# Redesigning an antibody against a Solirubrobacter ester cyclase

The target is an ester cyclase from Solirubrobacter: MTNTALVHRYLEAWNTGDLDAFDALIAPDYVNHSPGLPDPQPGPEGLKPIVAAMRRDTPDLRFELLRIVDGGDHVCVHTRVHPFNALQMQIERIHDDQIAEHWRVTQP

The starting antibody Fv, numbered sequentially along each chain, is: VH: QVQLQQSAAELARPGASVKMSCKASGYTFTSYVIHWVKQRPGQGLEWIGYIDPRNGDTEYNQNFKDKTTLTADKSSSTAYMQLNSLTSEDSAVYYCARLTTNLQRDYWGQGTLVTVSA VL: DIVLTQSPASLAVSLGQRATISCRASESVSTDVYFGMNWFQQTPGQPPKLLIYGASMLASGVPARFSGSGSGTDFSLNIHPMEEDDTAMYFCQQRRINSITFGGGTKLEIK

Here is the predicted structure of the unmutated complex.
């Protein structure tokens, strides 16, 4: 699976709330460096509650893909976050066809 | 413009129930959850919980889960909160609010005063 | 469950001067824009209004004389210069995926 295809599936899981899809997309040792929540569990189980909470607060939450820059083991992703019309840049470290590490900056 | 219009003040006796409303306008009602917040006189704000108007899903502060019931009616763009088994501790202003995930302006209703007196 | 302790409980500040309000959390609170430490203003008889989110980001329509700072357990709201319209109650708020709590409030007045 290409890094670009992985990012598309990751964003689709976010946009549809398909939490089970993250089991295949997110590495078991996944580390989220975004400062939004304290001490999340590693792996998909640390991400799923964040996705669920954000979609409960904003049922029409959607990340619109603007740019992908595939650097091999790291992918930069530029999105627009609806309905807020915010811009987001994120770096995803890829390992064994899974997202293993995540950094994010959001411009409201 | 986004507006949350709350129902009128309630005067009730201990042990009764009250149900208040929060009518949304100026946005797509199902695009955001509605939060409820309690403010007693001279006290801070307490988060009660939220309702997702699309499907009726709720989340409650543990302190309020046996006290309150949150519902929503998509056809009238109105959220409701029912308070049961009223005591004097329930005398407060109750707000509905469209709180963002911290990215944009919040919107609050004007508040509904509940007075519980023996 | 996070307890937020605001100080001072009451503050009087001359027009044009600086007002500073502290919020201390019982546990570390994030500075993230989606979840974290927020500040609200409440004028008498009015609902609360969001001023600051993510510890330091100005909410839409809020004047630049409001600013927020802090990380970990120690957060501050700063108002400079103080204006007549700033007489209000101010609340900090933390937000996590399953927890929202507010501070006890600070009454700010013109001296």
């Amino acid at each position: 699976m290409t890094n670009t295809a992985l990012v598309h599936r990751y964003l689709e899981a976010w946009n549809t709330g398909d939490l089970d899809a993250f089991d295949a997309l997110i590495a078991p040792d996944y580390v989220n460096h975004s400062p939004g929540l304290p001490d999340p569990q590693p792996g998909p189980e640390g991400l799923k509650p964040i996705v669920a909470a954000m979609r409960r607060d904003t049922p029409d939450l959607r990340f619109e893909l603007l740019r992908i820059v595939d650097g091999g083991d790291h992918v930069c992703v530029h999105t627009r976050v609806h309905p807020f019309n915010a811009l987001q840049m994120q770096i995803e470290r890829i390992h064994d066809d899974q997202i293993a590490e995540h950094w994010r900056v959001t411009q409201p | 413009q986004v507006q949350l219009q709350q129902s009128a003040a309630e005067l009730a006796r201990p042990g009764a129930s009250v149900k208040m409303s929060c009518k949304a306008s100026g946005y797509t009602f199902t695009s955001y959850v509605i939060h409820w917040v309690k403010q007693r006189p001279g006290q801070g704000l307490e988060w009660i919980g939220y309702i997702d108007p699309r499907n009726g899903d709720t989340e409650y502060n543990q302190n309020f889960k046996d006290k309150t019931t949150l519902t929503a009616d998509k056809s009238s763009s109105t959220a409701y909160m029912q308070l049961n088994s009223l005591t004097s501790e329930d005398s407060a202003v109750y707000y509905c609010a469209r709180l963002t995930t911290n990215l944009q302006r919040d919107y609050w209703g004007q508040g509904t005063l509940v007075t519980v007196s023996a | 469950d996070i307890v937020l302790t605001q100080s001072p409980a009451s503050l009087a500040v001359s027009l044009g001067q600086r007002a500073t309000i502290s919020c201390r959390a019982s546990e570390s609170v994030s500075t993230d824009v989606y979840f974290g430490m927020n500040w609200f203003q409440q004028t008498p008889g009015q609902p609360p209004k969001l001023l600051i989110y993510g510890a330091s980001m100005l909410a839409s329509g809020v004047p630049a004389r409001f600013s927020g700072s802090g990380s970990g357990t120690d957060f501050s709201l700063n108002i400079h210069p103080m204006e007549e319209d700033d007489t209000a109650m101010y609340f900090c708020q933390q937000r996590r995926i399953n927890s929202i709590t507010f501070g006890g409030g600070t009454k700010l007045e013109i001296k």

All structures here are computed, and each mutation's effect is inferred from the predicted interface rather than measured.

## CDR-H3 and its surroundings

The first step combines VH S31N/L103Y with VL S30N. VH S31 hydrogen-bonds to target D60, VH L103 rests against target F84 and P108, and VL S30 bonds to the backbone of target G36. Do these mutations help or hurt?

They hurt predicted binding. VH N31 settles against target P59, VH Y103 only grazes target F84, and VL N30 hardly reaches target G36. Losing the serines' hydrogen bonds and the leucine's packing may account for the drop, and the starting design stays.

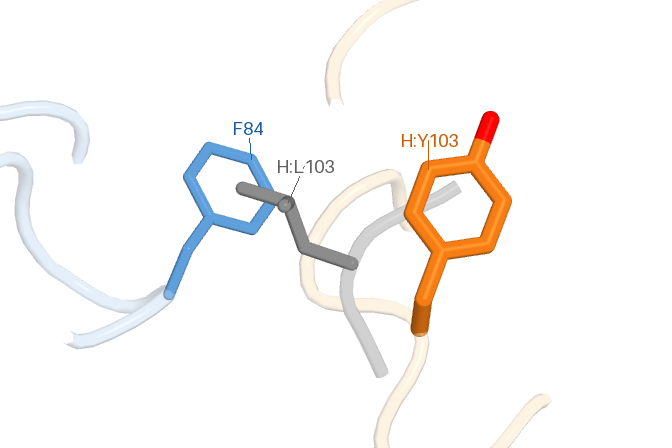
VH L103Y near target F84, with the old binder laid onto the new pose: old side chain gray, new one orange, target residues blue. In every panel, a dashed line is a polar contact in that particular model; a bond that most other predictions lack is treated as absent in the text.

Next comes VH T100P/T101I/N102L in CDR-H3. VH T100 and N102 have no lasting target contact, while VH T101 brushes target M54, D57, T58 and F84. What's the verdict?

Favorable: predicted binding is stronger, and all three mutations carry forward. Each new residue meets target F84. VH I101 also lies against target M54 and D57, making a backbone hydrogen bond to the latter, and VH L102 reaches target P108 as VH L103 lets go. Nonpolar side chains plausibly suit this greasy patch, though the credit belongs to the group.

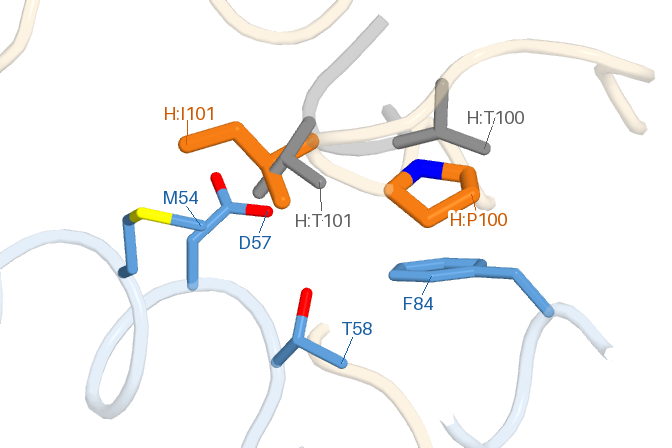
VH T100P/T101I with target M54, D57, T58 and F84.

Now take VH T30I/N55D/Q104E. VH T30 skims target P59, VH N55 has no regular partner, and VH Q104 leans on target P108. True or false: this variant is predicted to bind less well than the best design so far.

True, so it is dropped. VH I30 and D55 add no contacts, and VH E104 largely withdraws from target P108. A charge may be unwelcome beside this nonpolar surface.

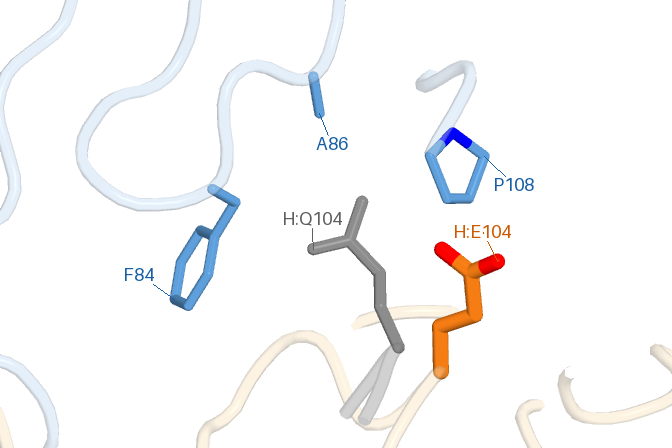
VH Q104E with target F84, A86 and P108.

VH P100 and L102 both touch target F84, while VH L102 and VL M57 touch target P108. How would binding shift with VH P100T/L102N and VL M57F?

It is predicted to weaken, and the step is discarded. VH T100 leaves target F84, while VH N102 keeps it but loses target P108. VL F57 still meets that proline. Thinner nonpolar coverage is one possible cause, but the VL mutation could also contribute.

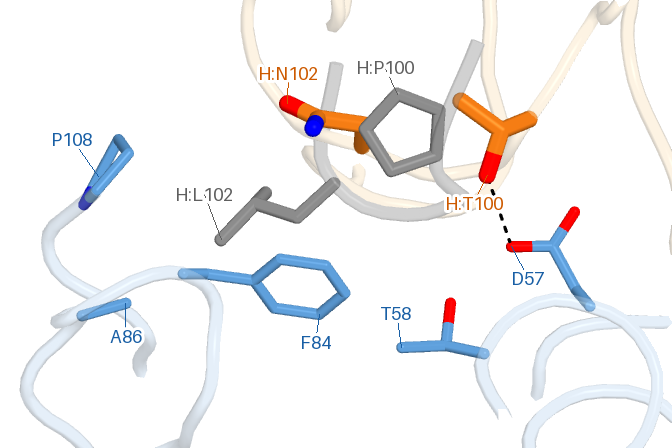
VH P100T/L102N with target D57, T58, F84 and P108.

## The target's charged residues

Consider VH S31D/H35Y/D57L. VH S31 hydrogen-bonds to target D60, VH H35 lightly touches target D57, and VH D57 grazes target R56. Does the combination help or hurt?

It hurts in the model and is set aside. VH Y35 gains a hydrogen bond to target D57, but VH L57 finds no partner and VH D31 puts a negative charge beside target D60. That repulsion, along with a lost salt bridge from VH E59 to target R56, probably outweighs the gain.

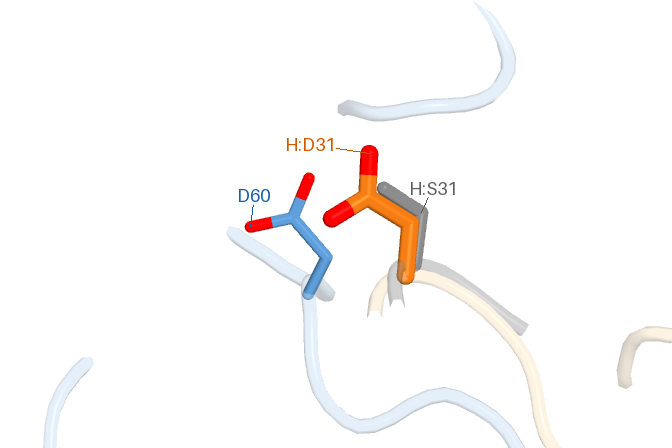
VH S31D beside target D60.

The following step is VL Y34N/Y53F/I97V. VL Y34 lies against target M54, R104 and T106 and hydrogen-bonds to target Q88. Framework residue VL Y53 touches target P108, and VL I97 meets target G36, L37, I50 and A53. How does it fare?

Very unfavorably: predicted binding is far weaker, and nothing is kept. The model cannot place the antibody reliably, so new contacts are unknown. Removing the well-connected VL Y34 ring is the most drastic change and a reasonable suspect.

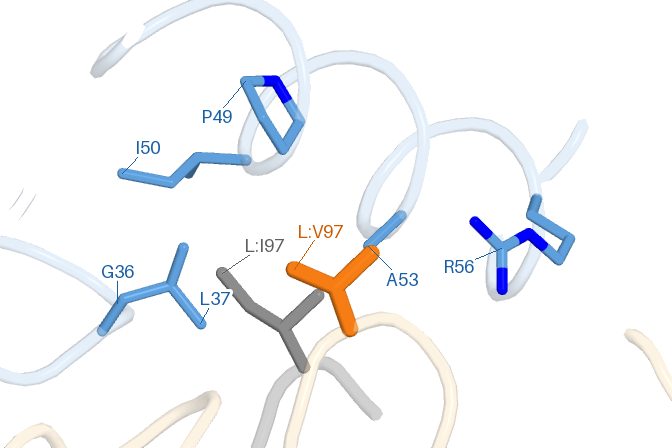
VL I97V with target G36, L37, I50 and A53.

In CDR-H1, VH S31 bonds to target D60, VH Y32 touches target P83, and VH V33 sits against target D57 and P59. True or false: VH S31N/Y32I/V33R lowers predicted binding.

True, and the best design so far stands. VH R33 forms a salt bridge with target D57 but also comes close to the positive target R56. VH N31 loses the hydrogen bond, and VH I32 loses touch with the target. With opposite charges adjacent on the target, an arginine may be repelled as well as attracted.

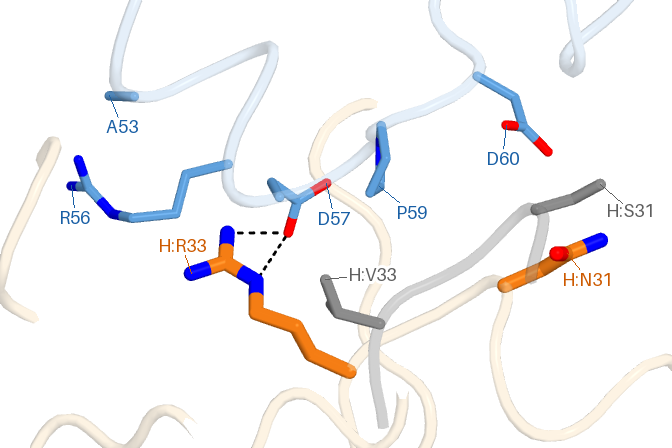
VH S31N/V33R with target R56, D57, P59 and D60.

VH T58 hydrogen-bonds through its backbone to target R56, and VL R95 forms a salt bridge with target D57. What would VH T58V with VL R95F do to binding?

It is predicted to weaken sharply, with no dependable pose, and the pair is dropped. Valine can still make a backbone bond, whereas phenylalanine cannot pair with an aspartate's charge, so the VL mutation is the likelier cause.

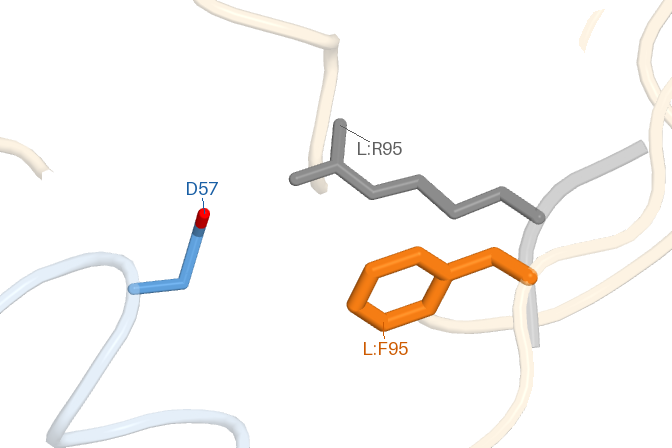
VL R95F beside target D57.

Next is VH P100V with VL D32W/Y53L. VH P100 touches target F84, VL D32 makes a salt bridge with target R104, and VL Y53 rests on target P108. Help or harm?

Great harm to predicted binding, so none of it stays. No trustworthy pose emerges. Tryptophan removes the charge that pairs with target R104 and adds considerable bulk, which may matter most, though the other mutations cannot be cleared.

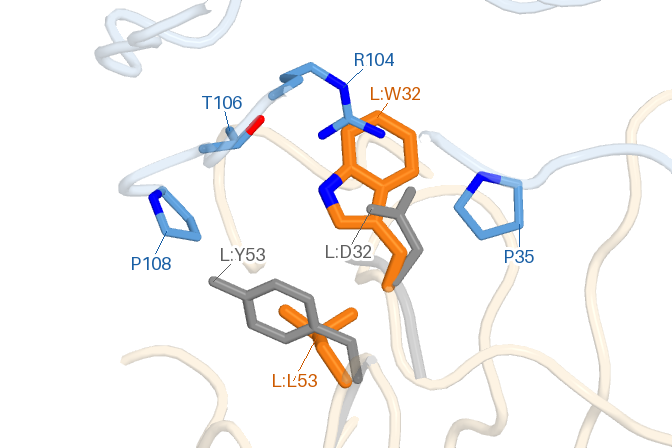
VL D32W/Y53L laid onto the earlier design's pose, with target P35, R104, T106 and P108.

## Around target F84 and P108

This step joins VH T30I/L103P to VL M57Y. VH T30 skims target P59, VH L103 now has no stable contact, and VL M57 lies against target P108. What's the verdict?

Favorable: predicted binding improves, and this becomes the best design so far. VH I30 still only skims target P59, VH P103 remains out of contact, and VL Y57 keeps target P108. The contacts do not explain the gain. Proline might stiffen CDR-H3, or the tyrosine ring might fit the target's proline better.

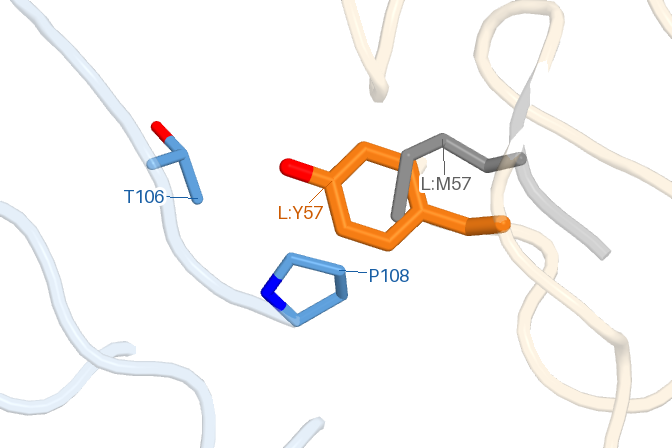
VL M57Y with target T106 and P108.

VH I101 covers target M54, D57 and F84, with a backbone bond to that aspartate. VH L102 touches target F84, and VL Y57 touches target P108. True or false: VH I101T/L102N with VL Y57N is expected to bind less well.

True, and it is not retained. VH T101 keeps only its packing against target D57, while the asparagines hold their predecessors' partners. Reduced packing in this pose may be responsible, whether from CDR-H3 or the missing VL ring.

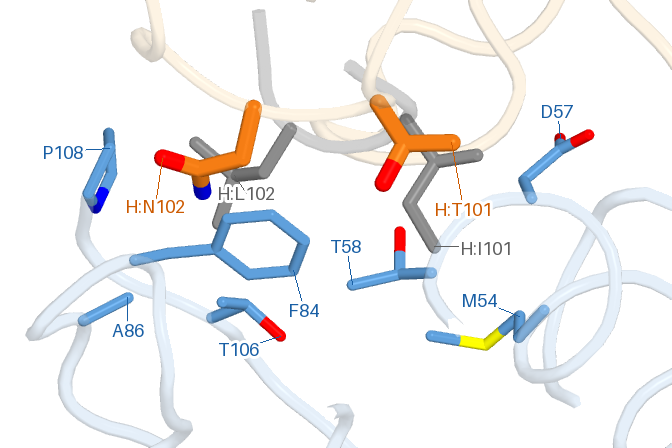
VH I101T/L102N with target M54, D57, F84 and P108.

VH P100T/I101T/L102N restores the starting residues at three positions that all touch target F84, with VH I101 also meeting target M54 and D57. How would binding shift?

It is predicted to stay about the same, so the best design so far remains. The pose moves. VH T100 leaves target F84, but VH N102 stays, and VH T101 meets target M54 and F84 while hydrogen-bonding to target T58 and the backbone of target M54. These polar bonds may compensate. The earlier benefit of the nonpolar trio thus appears to depend on the surrounding sequence.

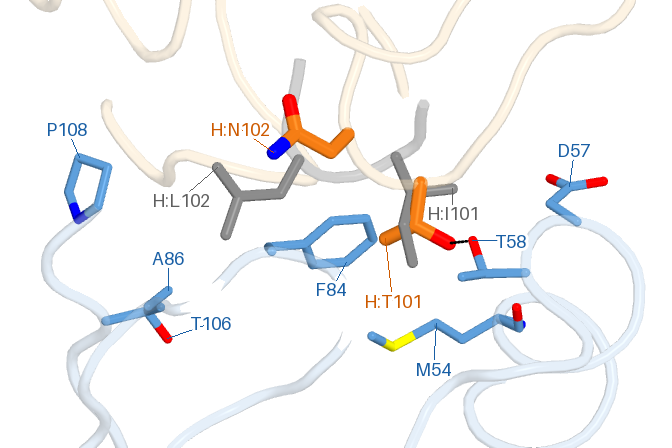
VH I101T/L102N with target M54, D57, T58 and F84.

Now consider VH D57E/Q104I. VH D57 has no persistent target contact, and VH Q104 only brushes target F84 and P108. Does this pair help or hurt?

It helps predicted binding, and both mutations carry forward. VH E57 still has no partner, but VH I104 nestles against target P83 and F84, and VL V33 also gains target F84. Better burial of that aromatic ring is the likely reason, although neither mutation is tested alone.

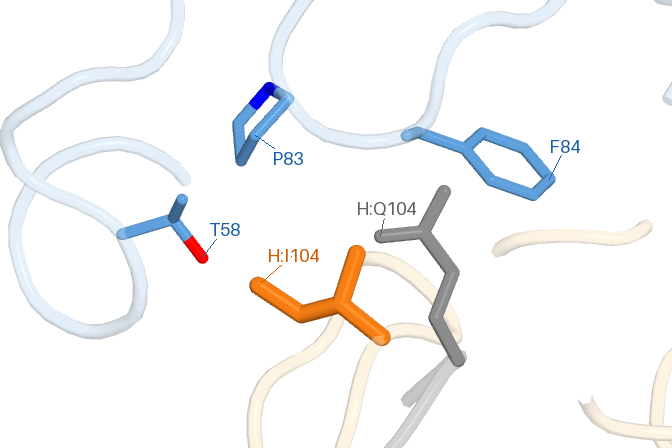
VH Q104I with target T58, P83 and F84, the old binder laid onto the new pose.

## CDR-L1 and the neighboring loops

The next step is VH P100R with VL D32L/Y34T. VH P100 now grazes target D57 and T58. VL D32 touches target P35 and pairs with target R104, while VL Y34 meets target M54, F84 and R104 and bonds to target Q88. What's the outcome?

Predicted binding is far weaker, and the variant is discarded. The model finds no convincing placement. Leucine cannot make the salt bridge and threonine lacks tyrosine's reach, so CDR-L1 probably loses its grip; the new arginine's role is unknown.

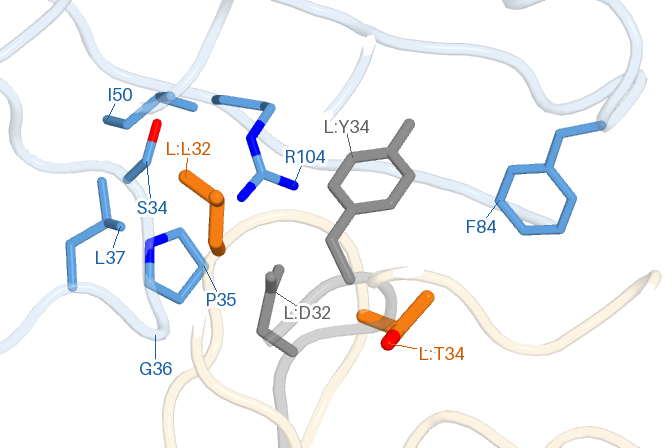
VL D32L/Y34T laid onto the earlier design's pose, with target P35, F84 and R104.

VH Y32 lies against target D57 and P59, VH L99 grazes target D57, and VL Y34 bonds to target Q88 amid target M54, F84 and R104. True or false: VH Y32F/L99F with VL Y34L reduces predicted binding.

True, by a wide margin, so it is dropped. The pose shifts, VH F32 scarcely reaches target P59, and VH F99 has no steady partner. VL L34 only brushes target M54, R104 and T106, and the bond to target Q88 is gone. Nonpolar character alone seems insufficient there.

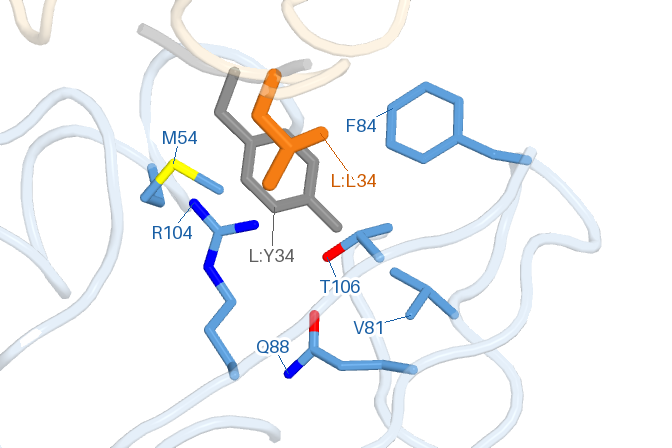
VL Y34L with target M54, F84, Q88, R104 and T106.

VL S30 bonds to the backbone of target G36, VL Y34 to target Q88, and VL Y53 rests against target F84 and P108. How would binding respond to VL S30H/Y34W/Y53R?

It is expected to weaken greatly, and nothing carries forward. VL W34 meets target M54, F63, R104 and T106, but hydrogen-bonds to target T106 instead of Q88. VL H30 trades its bond for contact with target P35, and VL R53 disengages. Even a well-packed ring apparently cannot offset these losses.

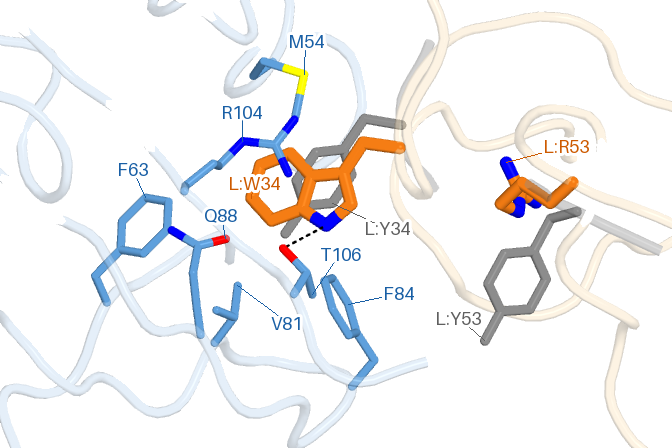
VL Y34W/Y53R with target M54, F63, F84, Q88, R104 and T106.

Take VH V33I with VL D32Y. VH V33 lies against target R56, and VL D32 touches target P35 while pairing with target R104. Do they help or hurt?

They hurt predicted binding badly and are set aside. In a shifted pose, VH I33 meets target D57, and VL Y32 lies along target S34, G36 and L37, with a backbone-to-backbone bond to the glycine. These contacts probably fail to replace the salt bridge.

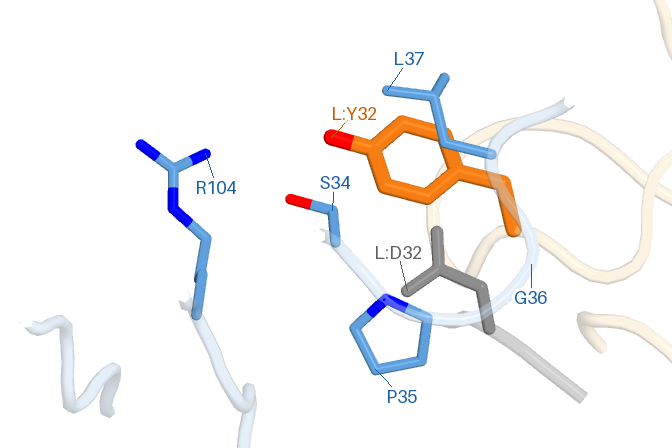
VL D32Y with target S34, G36, L37 and R104.

Back in CDR-H3, VH I101 covers target A53, M54 and D57, VH P103 now touches target F84, and VH I104 meets target P83 and F84. What's the verdict on VH I101T/P103L/I104A?

Strongly unfavorable: predicted binding falls steeply, and the step is not kept. VH T101 retains only target D57, VH L103 still touches target F84, and VH A104 hardly reaches it. Since threonine at VH 101 is tolerated in one earlier combination, the changes at VH 103 and 104 probably contribute.

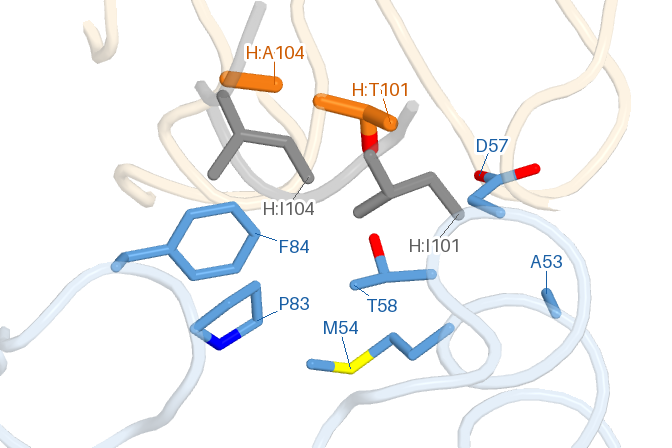
VH I101T/I104A with target A53, M54, D57, P83 and F84.

## The interface as a whole

The best design overall carries VH T30I/D57E/T100P/T101I/N102L/L103P/Q104I and VL M57Y. Its interface is confidently modelled, and it is predicted to bind far better than the start.

Its sequence is: VH: QVQLQQSAAELARPGASVKMSCKASGYTFISYVIHWVKQRPGQGLEWIGYIDPRNGETEYNQNFKDKTTLTADKSSSTAYMQLNSLTSEDSAVYYCARLPILPIRDYWGQGTLVTVSA VL: DIVLTQSPASLAVSLGQRATISCRASESVSTDVYFGMNWFQQTPGQPPKLLIYGASYLASGVPARFSGSGSGTDFSLNIHPMEEDDTAMYFCQQRRINSITFGGGTKLEIK

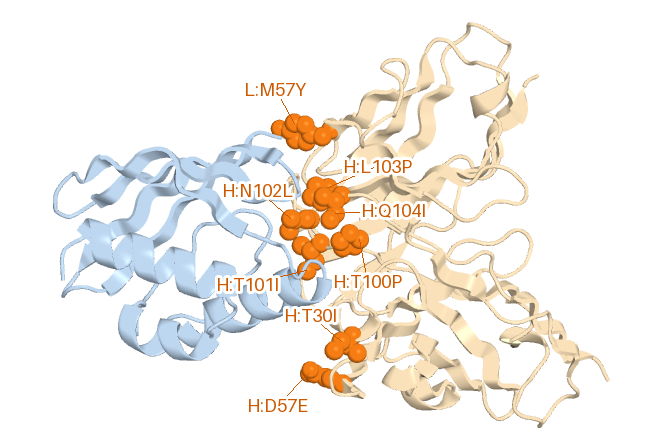
The whole final complex, target pale blue and binder pale orange, with side chains that differ from the start as orange spheres.

The predictions favor keeping the VL anchors: aspartate at VL 32 for target R104, tyrosine at VL 34 for target M54 and Q88, and arginine at VL 95 for target D57. They also favor tyrosine at VL 53 and serine at VL 30. Each is replaced only alongside other mutations, so individual contributions remain uncertain.

Around target M54, P83, F84 and P108, they favor nonpolar coverage: isoleucine at VH 104, proline at VH 103 and tyrosine at VL 57. Proline, isoleucine and leucine suit VH 100 to 102, although polar residues can do about as well in a shifted pose.

They argue against an acid at VH 31 beside target D60, an arginine at VH 33 beside target R56, and an acidic or very small residue at VH 104. Most consistently, they disfavor giving up the VL salt bridges for uncharged bulk or replacing the tyrosine at VL 34.